Tuning an antibody against an EexN family lipoprotein

An arginine stood out among the largely helical residues of the binding site on this bacterial EexN family lipoprotein. In the starting design, an antibody Fv, it was held between an aspartate and a tyrosine of the heavy chain. All structures and binding outcomes described here came from a model, and none was measured.

Target sequence: MKKIATIASALIICLSMTGCDDKTSVEWYVKHHEDMFSKYTECLLADSWHEVSCQNVRSAMNLEMEKPDVQDGLAAAREKLIERNRNLMGHK

Starting design: VH: QVQLVQSGAEVKKPGASVKVSCKASGYTFTKYYINWVRQAPGQGLEWMGDINAASGTTQYDKKFQGRVTMTRDTSISTAYMELSRLRSDDTAVYYCARSEIPVAPNFGMDVWGQGTTVTVSS VL: DIQMTQSPSFLSASVGDRVTITCRASQGIVNFLAWYQQKPEKAPKRLIYAASNLQSGVPSRFSGSGSGTEFTLTISSLQPEDFATYYCQQSGLPPYTFGQGTKLEIK

The predicted pose of the binder on its target:
């Protein structure tokens, strides 16, 4: 009885902490669009799509893509990418 | 199956306009840009512009600015390119092609339509 | 605008040959370069993106290399189905210009 209660308590704590504190999950980004745009732009400019957090934010962006604010966020990210490319290529 | 299917061949007189359609299937239309690229007979490829299928935002090569209009209708997953004040040197095959909205930034176009021949002659 | 110049414009080779096509940009483009294959009466097909990444479904005999201003497409062992025209495209800044093309004929 004591051993079963301890295991159950640990499982509840882990589930609660995992779901609430993972600010890099697909679910979290879907609910927090400003952080989604910021991270998406960071990943885009760094070309860091091998990182799990970047894969997650890309998935969240894709799930939410038809929403007007996400369309605006994508347009802004494209402008930042073109400017980053311009700077890298020495174009003024 | 991912594909882009374009409208049929057109014959136009100088001064007229042409509107080519590009219907997407097998993927989420609003996750991609649609690019328009033309190829004059025996010539190379020429990028004309693109449209964000989700927002409708466009960018055009300055060569076509003022003569080209790119639009889309998300309800039927279709993009359009209209070129006005046609000249004989606008005779070309016009392609639509998709590129992934900026996850794979500027890596070119992975799926192309079959092309639409536009002939401009007096 | 960024000018893309391919060489050679025309190439004749035999099945089994190693073929190299070069592409030069008028200014540095980092690795923002794609390669396309176009067969007669067909739309282009992307082979390579980001200078060296092989598109899924493209045979491993195709490879790309280079960065900055000079890029190469290599076919390690030419096959009969590789008869086509090849284009490079810079994808860094609009307008996203193409090279003039390299027509590859099989002897």
């Amino acid at each position: 009885m004591k051993k079963i209660a301890t295991i159950a308590s640990a499982l509840i704590i882990c589930l609660s902490m995992t779901g609430c504190d993972d600010k890099t999950s697909v679910e979290w980004y879907v609910k927090h669009h400003e952080d989604m745009f910021s991270k998406y732009t960071e990943c885009l400019l760094a070309d860091s799509w091998h990182e799990v957090s970047c894969q997650n934010v890309r998935s969240a962006m894709n799930l939410e893509m038809e929403k007007p604010d996400v369309q605006d966020g994508l347009a802004a990210a494209r402008e930042k990418l073109i400017e980053r490319n311009r700077n890298l290529m020495g174009h003024k | 199956q991912v594909q882009l299917v374009q409208s049929g061949a057109e014959v136009k007189k100088p001064g007229a306009s042409v509107k080519v359609s590009c219907k997407a299937s097998g993927y989420t239309f609003t996750k991609y840009y649609i690019n328009w690229v033309r190829q004059a007979p025996g010539q190379g490829l020429e990028w004309m512009g693109d449209i964000n299928a989700a927002s409708g935002t466009t960018q055009y090569d300055k060569k076509f600015q003022g003569r080209v209009t790119m639009t889309r209708d998300t309800s039927i997953s279709t993009a359009y390119m209209e070129l006005s004040r046609l000249r004989s040197d606008d005779t070309a095959v016009y392609y639509c092609a998709r590129s992934e909205i900026p996850v794979a930034p500027n890596f070119g176009m992975d799926v192309w339509g079959q092309g639409t021949t536009v002939t401009v002659s007096s | 605008d960024i000018q893309m110049t391919q060489s050679p414009s025309f190439l004749s080779a035999s099945v089994g040959d190693r073929v190299t096509i070069t592409c030069r940009a008028s200014q540095g483009i980092v690795n923002f370069l794609a390669w396309y294959q176009q067969k007669p009466e067909k739309a282009p097909k992307r082979l390579i993106y980001a200078a060296s990444n092989l598109q899924s479904g493209v045979p491993s005999r195709f490879s790309g290399s280079g960065s900055g201003t000079e890029f190469t497409l290599t076919i390690s062992s030419l096959q009969p189905e590789d008869f086509a025209t090849y284009y490079c495209q810079q994808s860094g800044l609009p307008p996203y210009t193409f090279g003039q093309g390299t027509k590859l004929e099989i002897k």

HC and LC mark the antibody's heavy and light chains, each numbered sequentially. The arginine was target R78, and its partners were HC D50 and Y33. Nearby, CDR-H3 lay against target Y40, L44, L74 and L81, while the LC covered the stretch around target I82 to M89. The starting design served as the first lead.

Step 1. HC P102V+V103E changed neighboring positions in CDR-H3. The proline had rested on target Y40, L44 and L74, while the valine only grazed target Y40, L44 and R58. The pair came out ahead in the prediction and became the current lead. HC V102 made a backbone hydrogen bond to target Y40 and nestled among target Y40, R58, M61, N62, M65 and L74. HC E103 lay against target R58 and hydrogen-bonded to target N62, and HC N106 reached target L81. Removing proline frees a backbone NH and may have let the loop settle more closely, although this step could not divide the credit between the swaps.

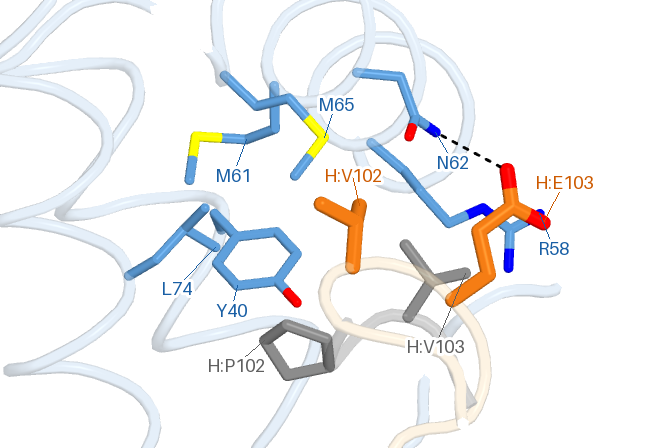
HC P102V+V103E is shown near target Y40, R58 and N62, with the old binder laid onto the new pose, old side chains gray, new ones orange and target residues blue. Each close-up shows one of several predicted models, with close polar atoms joined by dashes; the text counts only contacts that most of the models share.

Step 2. HC S55R+P105S replaced a CDR-H2 serine that touched target Q71 and a CDR-H3 proline that touched target L44 and L81. Predicted affinity fell sharply, and both swaps were dropped. The model could not place the antibody reliably, so the contacts offered no explanation.

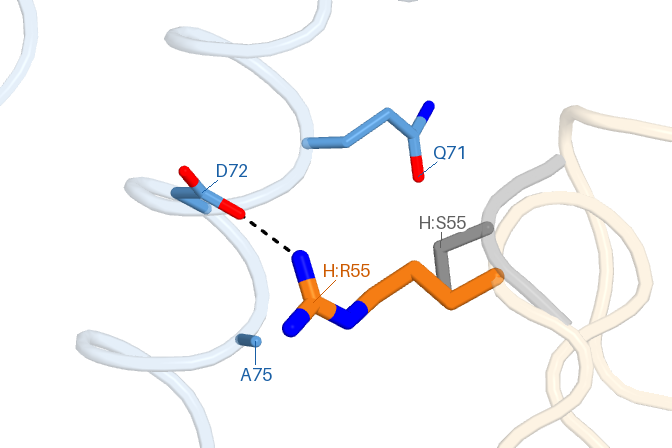
HC S55R is shown with target Q71, D72 and A75.

Step 3. HC P105S was tried alone, again removing the ring that lay on target L44 and L81. Predicted binding was reduced, and the proline stayed. Serine found no stable partner, and HC E103 lost its hydrogen bond to target N62. A small polar side chain probably suited these leucines poorly. The larger loss in step 2 suggested that HC S55R had added harm there.

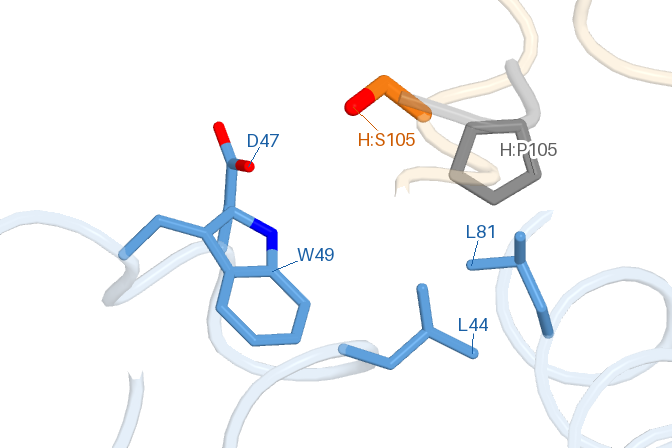
HC P105S is shown with target L44, D47, W49 and L81.

Step 4. LC I29N altered a CDR-L1 isoleucine that leaned on target M89. The swap was computed to be favorable and joined the current lead. Asparagine contacted target L88 and hydrogen-bonded to its backbone. LC V30 shifted from target L88 to M89, and HC P105 let go of target L81. The amide may have helped by satisfying an exposed backbone group near the end of the helix, which isoleucine cannot do.

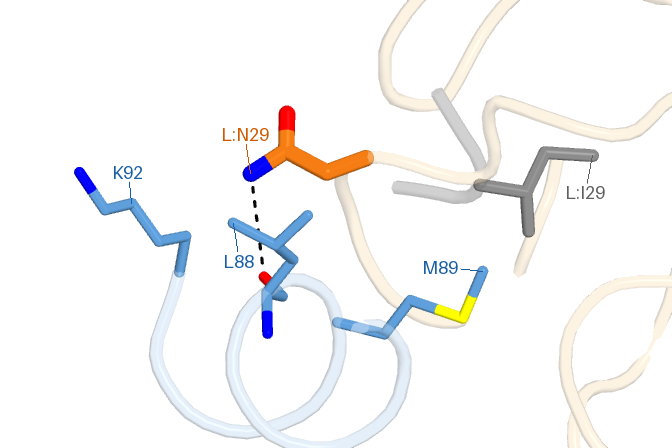
LC I29N appears beside target L88, M89 and K92.

Step 5. HC I101P put proline in place of a CDR-H3 isoleucine that sat against target M65 and L74. By the model, this design was much less likely to bind, and it was set aside. Proline kept both contacts, but neighboring HC V102 lost target R58, M61 and M65. The constrained backbone probably bent the loop away from its earlier fit.

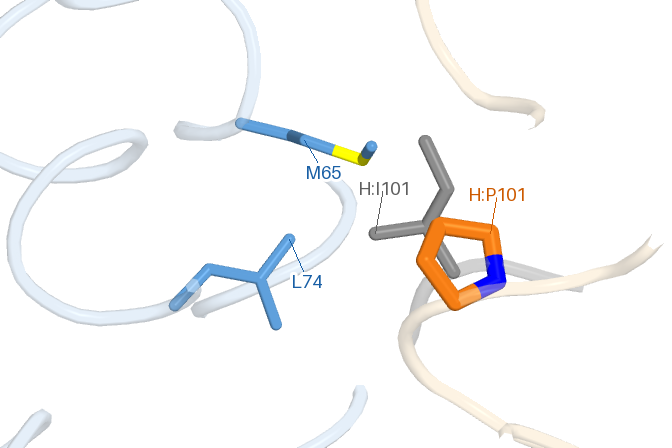
HC I101P appears beside target M65 and L74.

Step 6. LC P94E exchanged the CDR-L3 proline on target I82 for glutamate. It came out far behind in the prediction and was discarded. No dependable arrangement of the complex emerged, so any reason was tentative: a charge beside isoleucine, or the loss of a proline that shaped the loop.

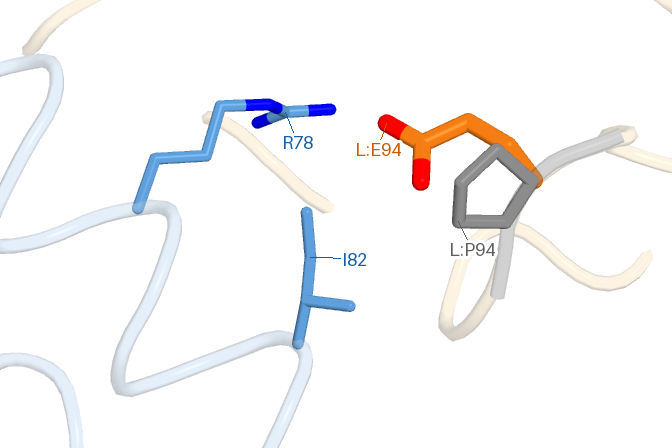
LC P94E is drawn with target R78 and I82.

Step 7. LC Y96A trimmed a CDR-L3 tyrosine that only brushed target R78 and I82. Predicted affinity fell, so tyrosine was retained. Alanine made no lasting target contact, and HC N106 lost target L81. The aromatic ring may have supported the surrounding loops despite having little direct contact with the target.

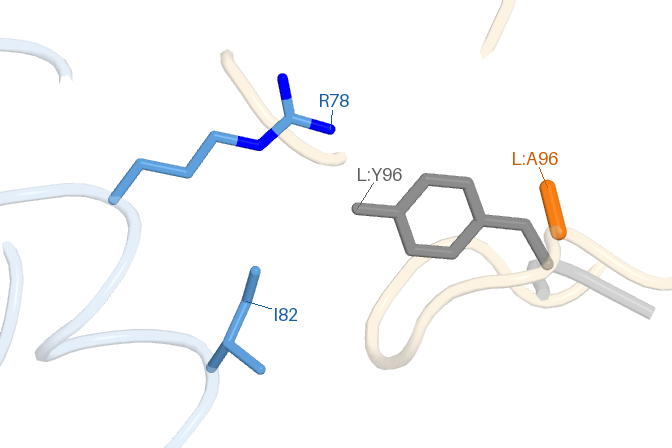
LC Y96A is drawn with target R78 and I82.

Step 8. HC E103Q neutralized a glutamate that, in the current lead, lay along target R58, formed a salt bridge with it and hydrogen-bonded to target N62. Predicted binding was essentially unchanged, and glutamate stayed. Glutamine still rested on target R58 and hydrogen-bonded to it through both side chain and backbone. HC N106 lost target L81, and LC L93 lost target I82 and N85. The new bonds apparently compensated, suggesting that the negative charge was dispensable.

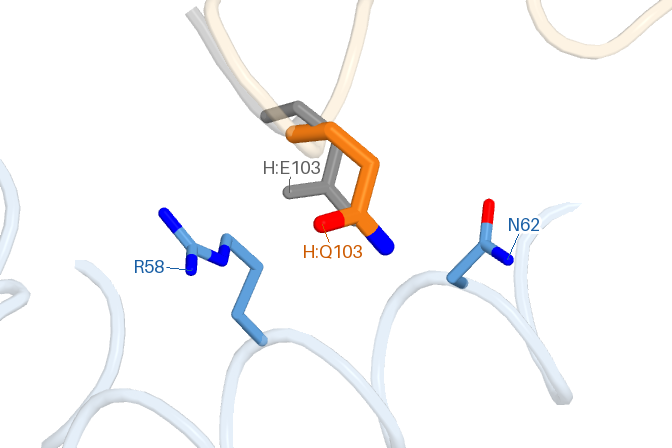
HC E103Q is shown with target R58 and N62.

Step 9. LC G92H added a side chain to a CDR-L3 glycine whose backbone hydrogen-bonded to target N85. The swap was computed to be strongly unfavorable and was left out. Histidine preserved that bond and also pressed against target N85. However, contacts disappeared between HC P105 and target L44, HC N106 and target L81, and LC V30 and target M89. The added bulk may have levered other parts of the interface apart.

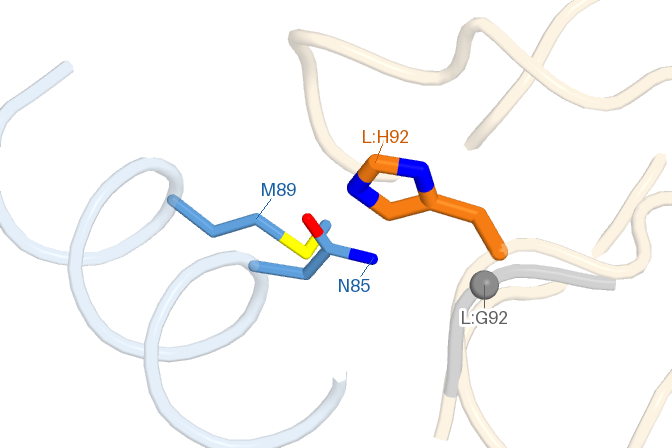
LC G92H is shown with target N85 and M89.

Step 10. HC K31Y+Q59D changed a CDR-H1 lysine lying on target M65 and a CDR-H2 glutamine at the fringe of target R78 and I82. Predicted binding was greatly reduced, and neither swap was kept. Tyrosine contacted target N62 instead and hydrogen-bonded to its backbone. Aspartate scarcely reached target R78, although LC Y96 gained a hydrogen bond to that arginine. Uncovering target M65 may have been costly, but neither swap was tested alone.

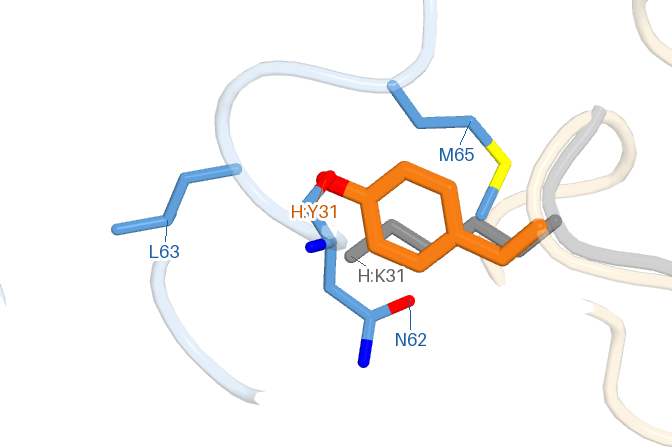
HC K31Y appears with target N62, L63 and M65.

Step 11. HC I101Y substituted a large aromatic residue for the isoleucine on target M65 and L74. Predicted affinity fell steeply, leaving the current lead in place. Tyrosine lost both contacts and only skimmed target Y40. HC V102 lost target R58 and HC N106 lost target L81, while LC Y96 gained a hydrogen bond to target R78. Together with step 5, this suggested that the position needed both moderate aliphatic bulk and a backbone free of proline's constraint.

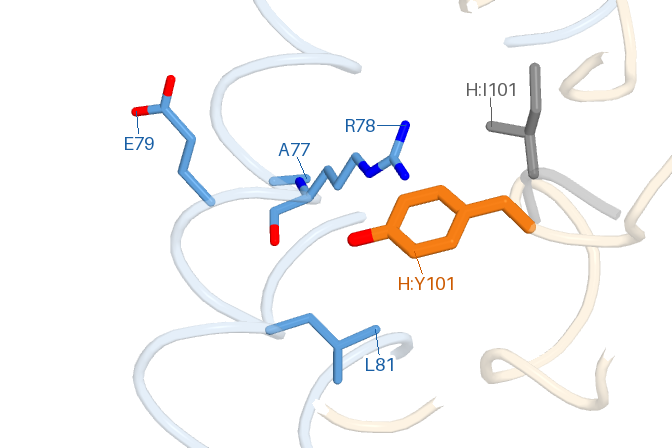
HC I101Y appears with target A77, R78, E79 and L81, with the old binder laid onto the new pose.

Step 12. HC N52R+S55D introduced opposite charges in CDR-H2, where the asparagine had hydrogen-bonded to target Q71 and the serine had rested against it. The pair came out well behind in the prediction and was not carried forward. Arginine kept a bond to target Q71 and reached target A75, but aspartate had no consistent partner. HC V102 lost target M61, and LC L93 lost target I82 and N85. As in step 2, a charged replacement for HC S55 accompanied a large loss, though it was never tried alone.

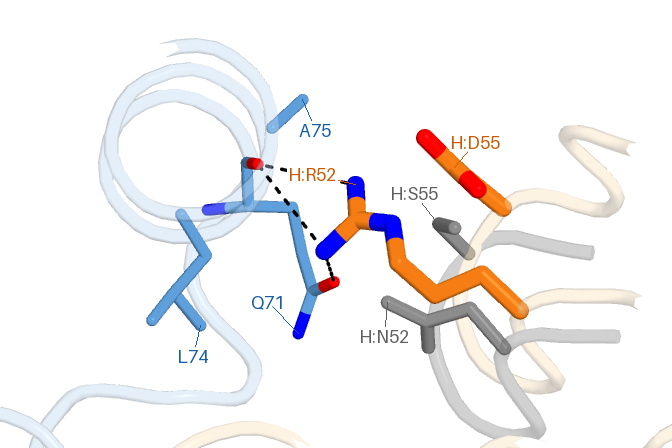
HC N52R+S55D is drawn with target Q71, L74 and A75.

Step 13. HC V102P restored the original proline, removing the valine that bonded through its backbone to target Y40 and touched target Y40, R58, M61, N62, M65 and L74. The model rated this design far less likely to bind, so valine remained. The complex could not be positioned with confidence. This reversal isolated part of step 1 and indicated that valine mattered when HC E103 was present, plausibly through its backbone NH and close fit.

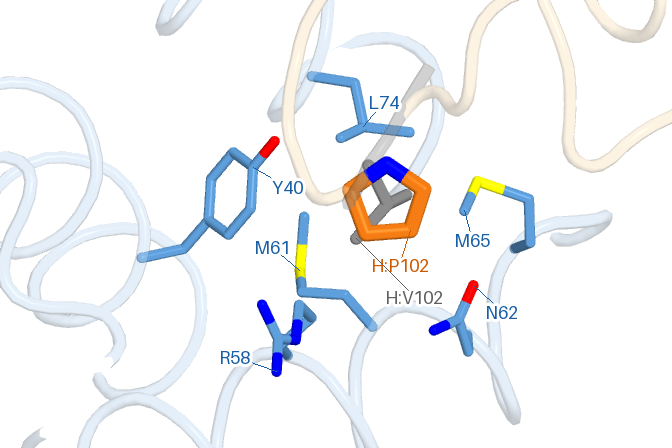
HC V102P is drawn among target Y40, R58, M61, N62, M65 and L74.

Step 14. LC G28A added a methyl group to a CDR-L1 glycine in faint contact with target L88 and M89. Predicted affinity rose, and the swap entered the current lead. Alanine merely grazed target M89, and HC N106 lost target L81, so the contacts did not explain the gain. Alanine might have steadied the loop by limiting its flexibility.

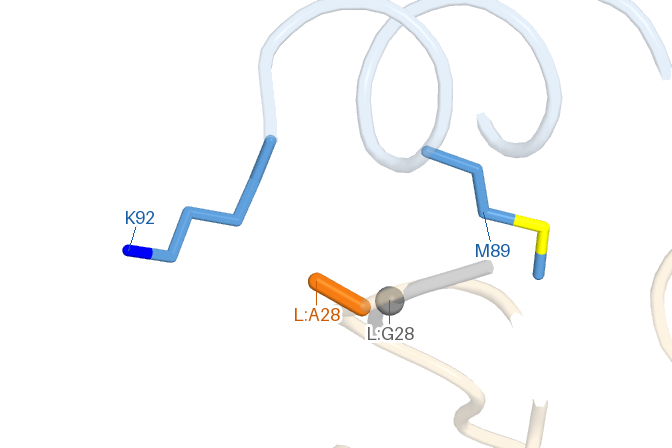
LC G28A is shown near target M89 and K92.

Step 15. HC P105S was repeated on the updated lead, where the proline rested on target L44. It was again computed to be unfavorable and was not adopted. This time serine hydrogen-bonded to target R78, HC A104 met target L44, and HC T30 settled against target E66. However, HC V102 lost its close packing with target Y40 and L74, as did HC E103 with target R58. Both single trials were consistent with proline holding CDR-H3 in a shape that served its neighbors.

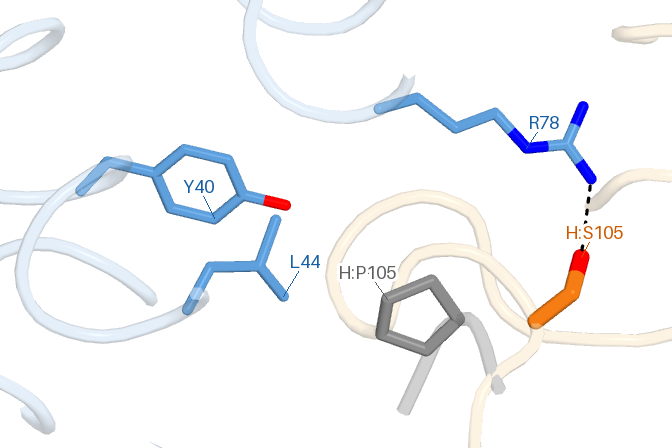
HC P105S is shown near target Y40, L44 and R78.

The best design overall was the lead from step 14, carrying HC P102V+V103E and LC G28A+I29N. It came out far ahead of the start in the prediction, with moderate confidence in its modelled interface.

Final design: VH: QVQLVQSGAEVKKPGASVKVSCKASGYTFTKYYINWVRQAPGQGLEWMGDINAASGTTQYDKKFQGRVTMTRDTSISTAYMELSRLRSDDTAVYYCARSEIVEAPNFGMDVWGQGTTVTVSS VL: DIQMTQSPSFLSASVGDRVTITCRASQANVNFLAWYQQKPEKAPKRLIYAASNLQSGVPSRFSGSGSGTEFTLTISSLQPEDFATYYCQQSGLPPYTFGQGTKLEIK

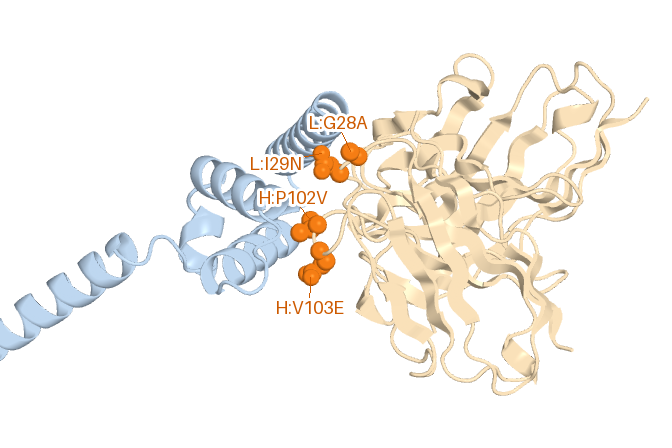
The whole final complex is shown with the target pale blue, the binder pale orange and side chains that differ from the start as orange spheres.

The predictions favored an interface built around CDR-H3, with aliphatic HC I101 and V102 against target M65 and L74, and the valine's backbone bonded to target Y40. HC position 103 accepted glutamate or glutamine as a partner for target R58, and proline was preferred to serine at HC position 105, beside target L44. On the LC, the model favored alanine at 28, an amide at 29 to reach the backbone of target L88, glycine at 92, proline at 94 against target I82, and tyrosine at 96. HC Y33 and D50 still held target R78, and HC T30 still bonded to target E66, but these positions were never varied.

The predictions argued against proline at HC 101 or 102, large rings at HC 101 or LC 92, and glutamate at LC 94. Less directly, they favored keeping HC K31 on target M65 and small, neutral HC residues around target Q71. Several swaps gained a local contact while loosening others and fell behind, so the model seemed to favor new bonds only when the fit of CDR-H3 was largely preserved.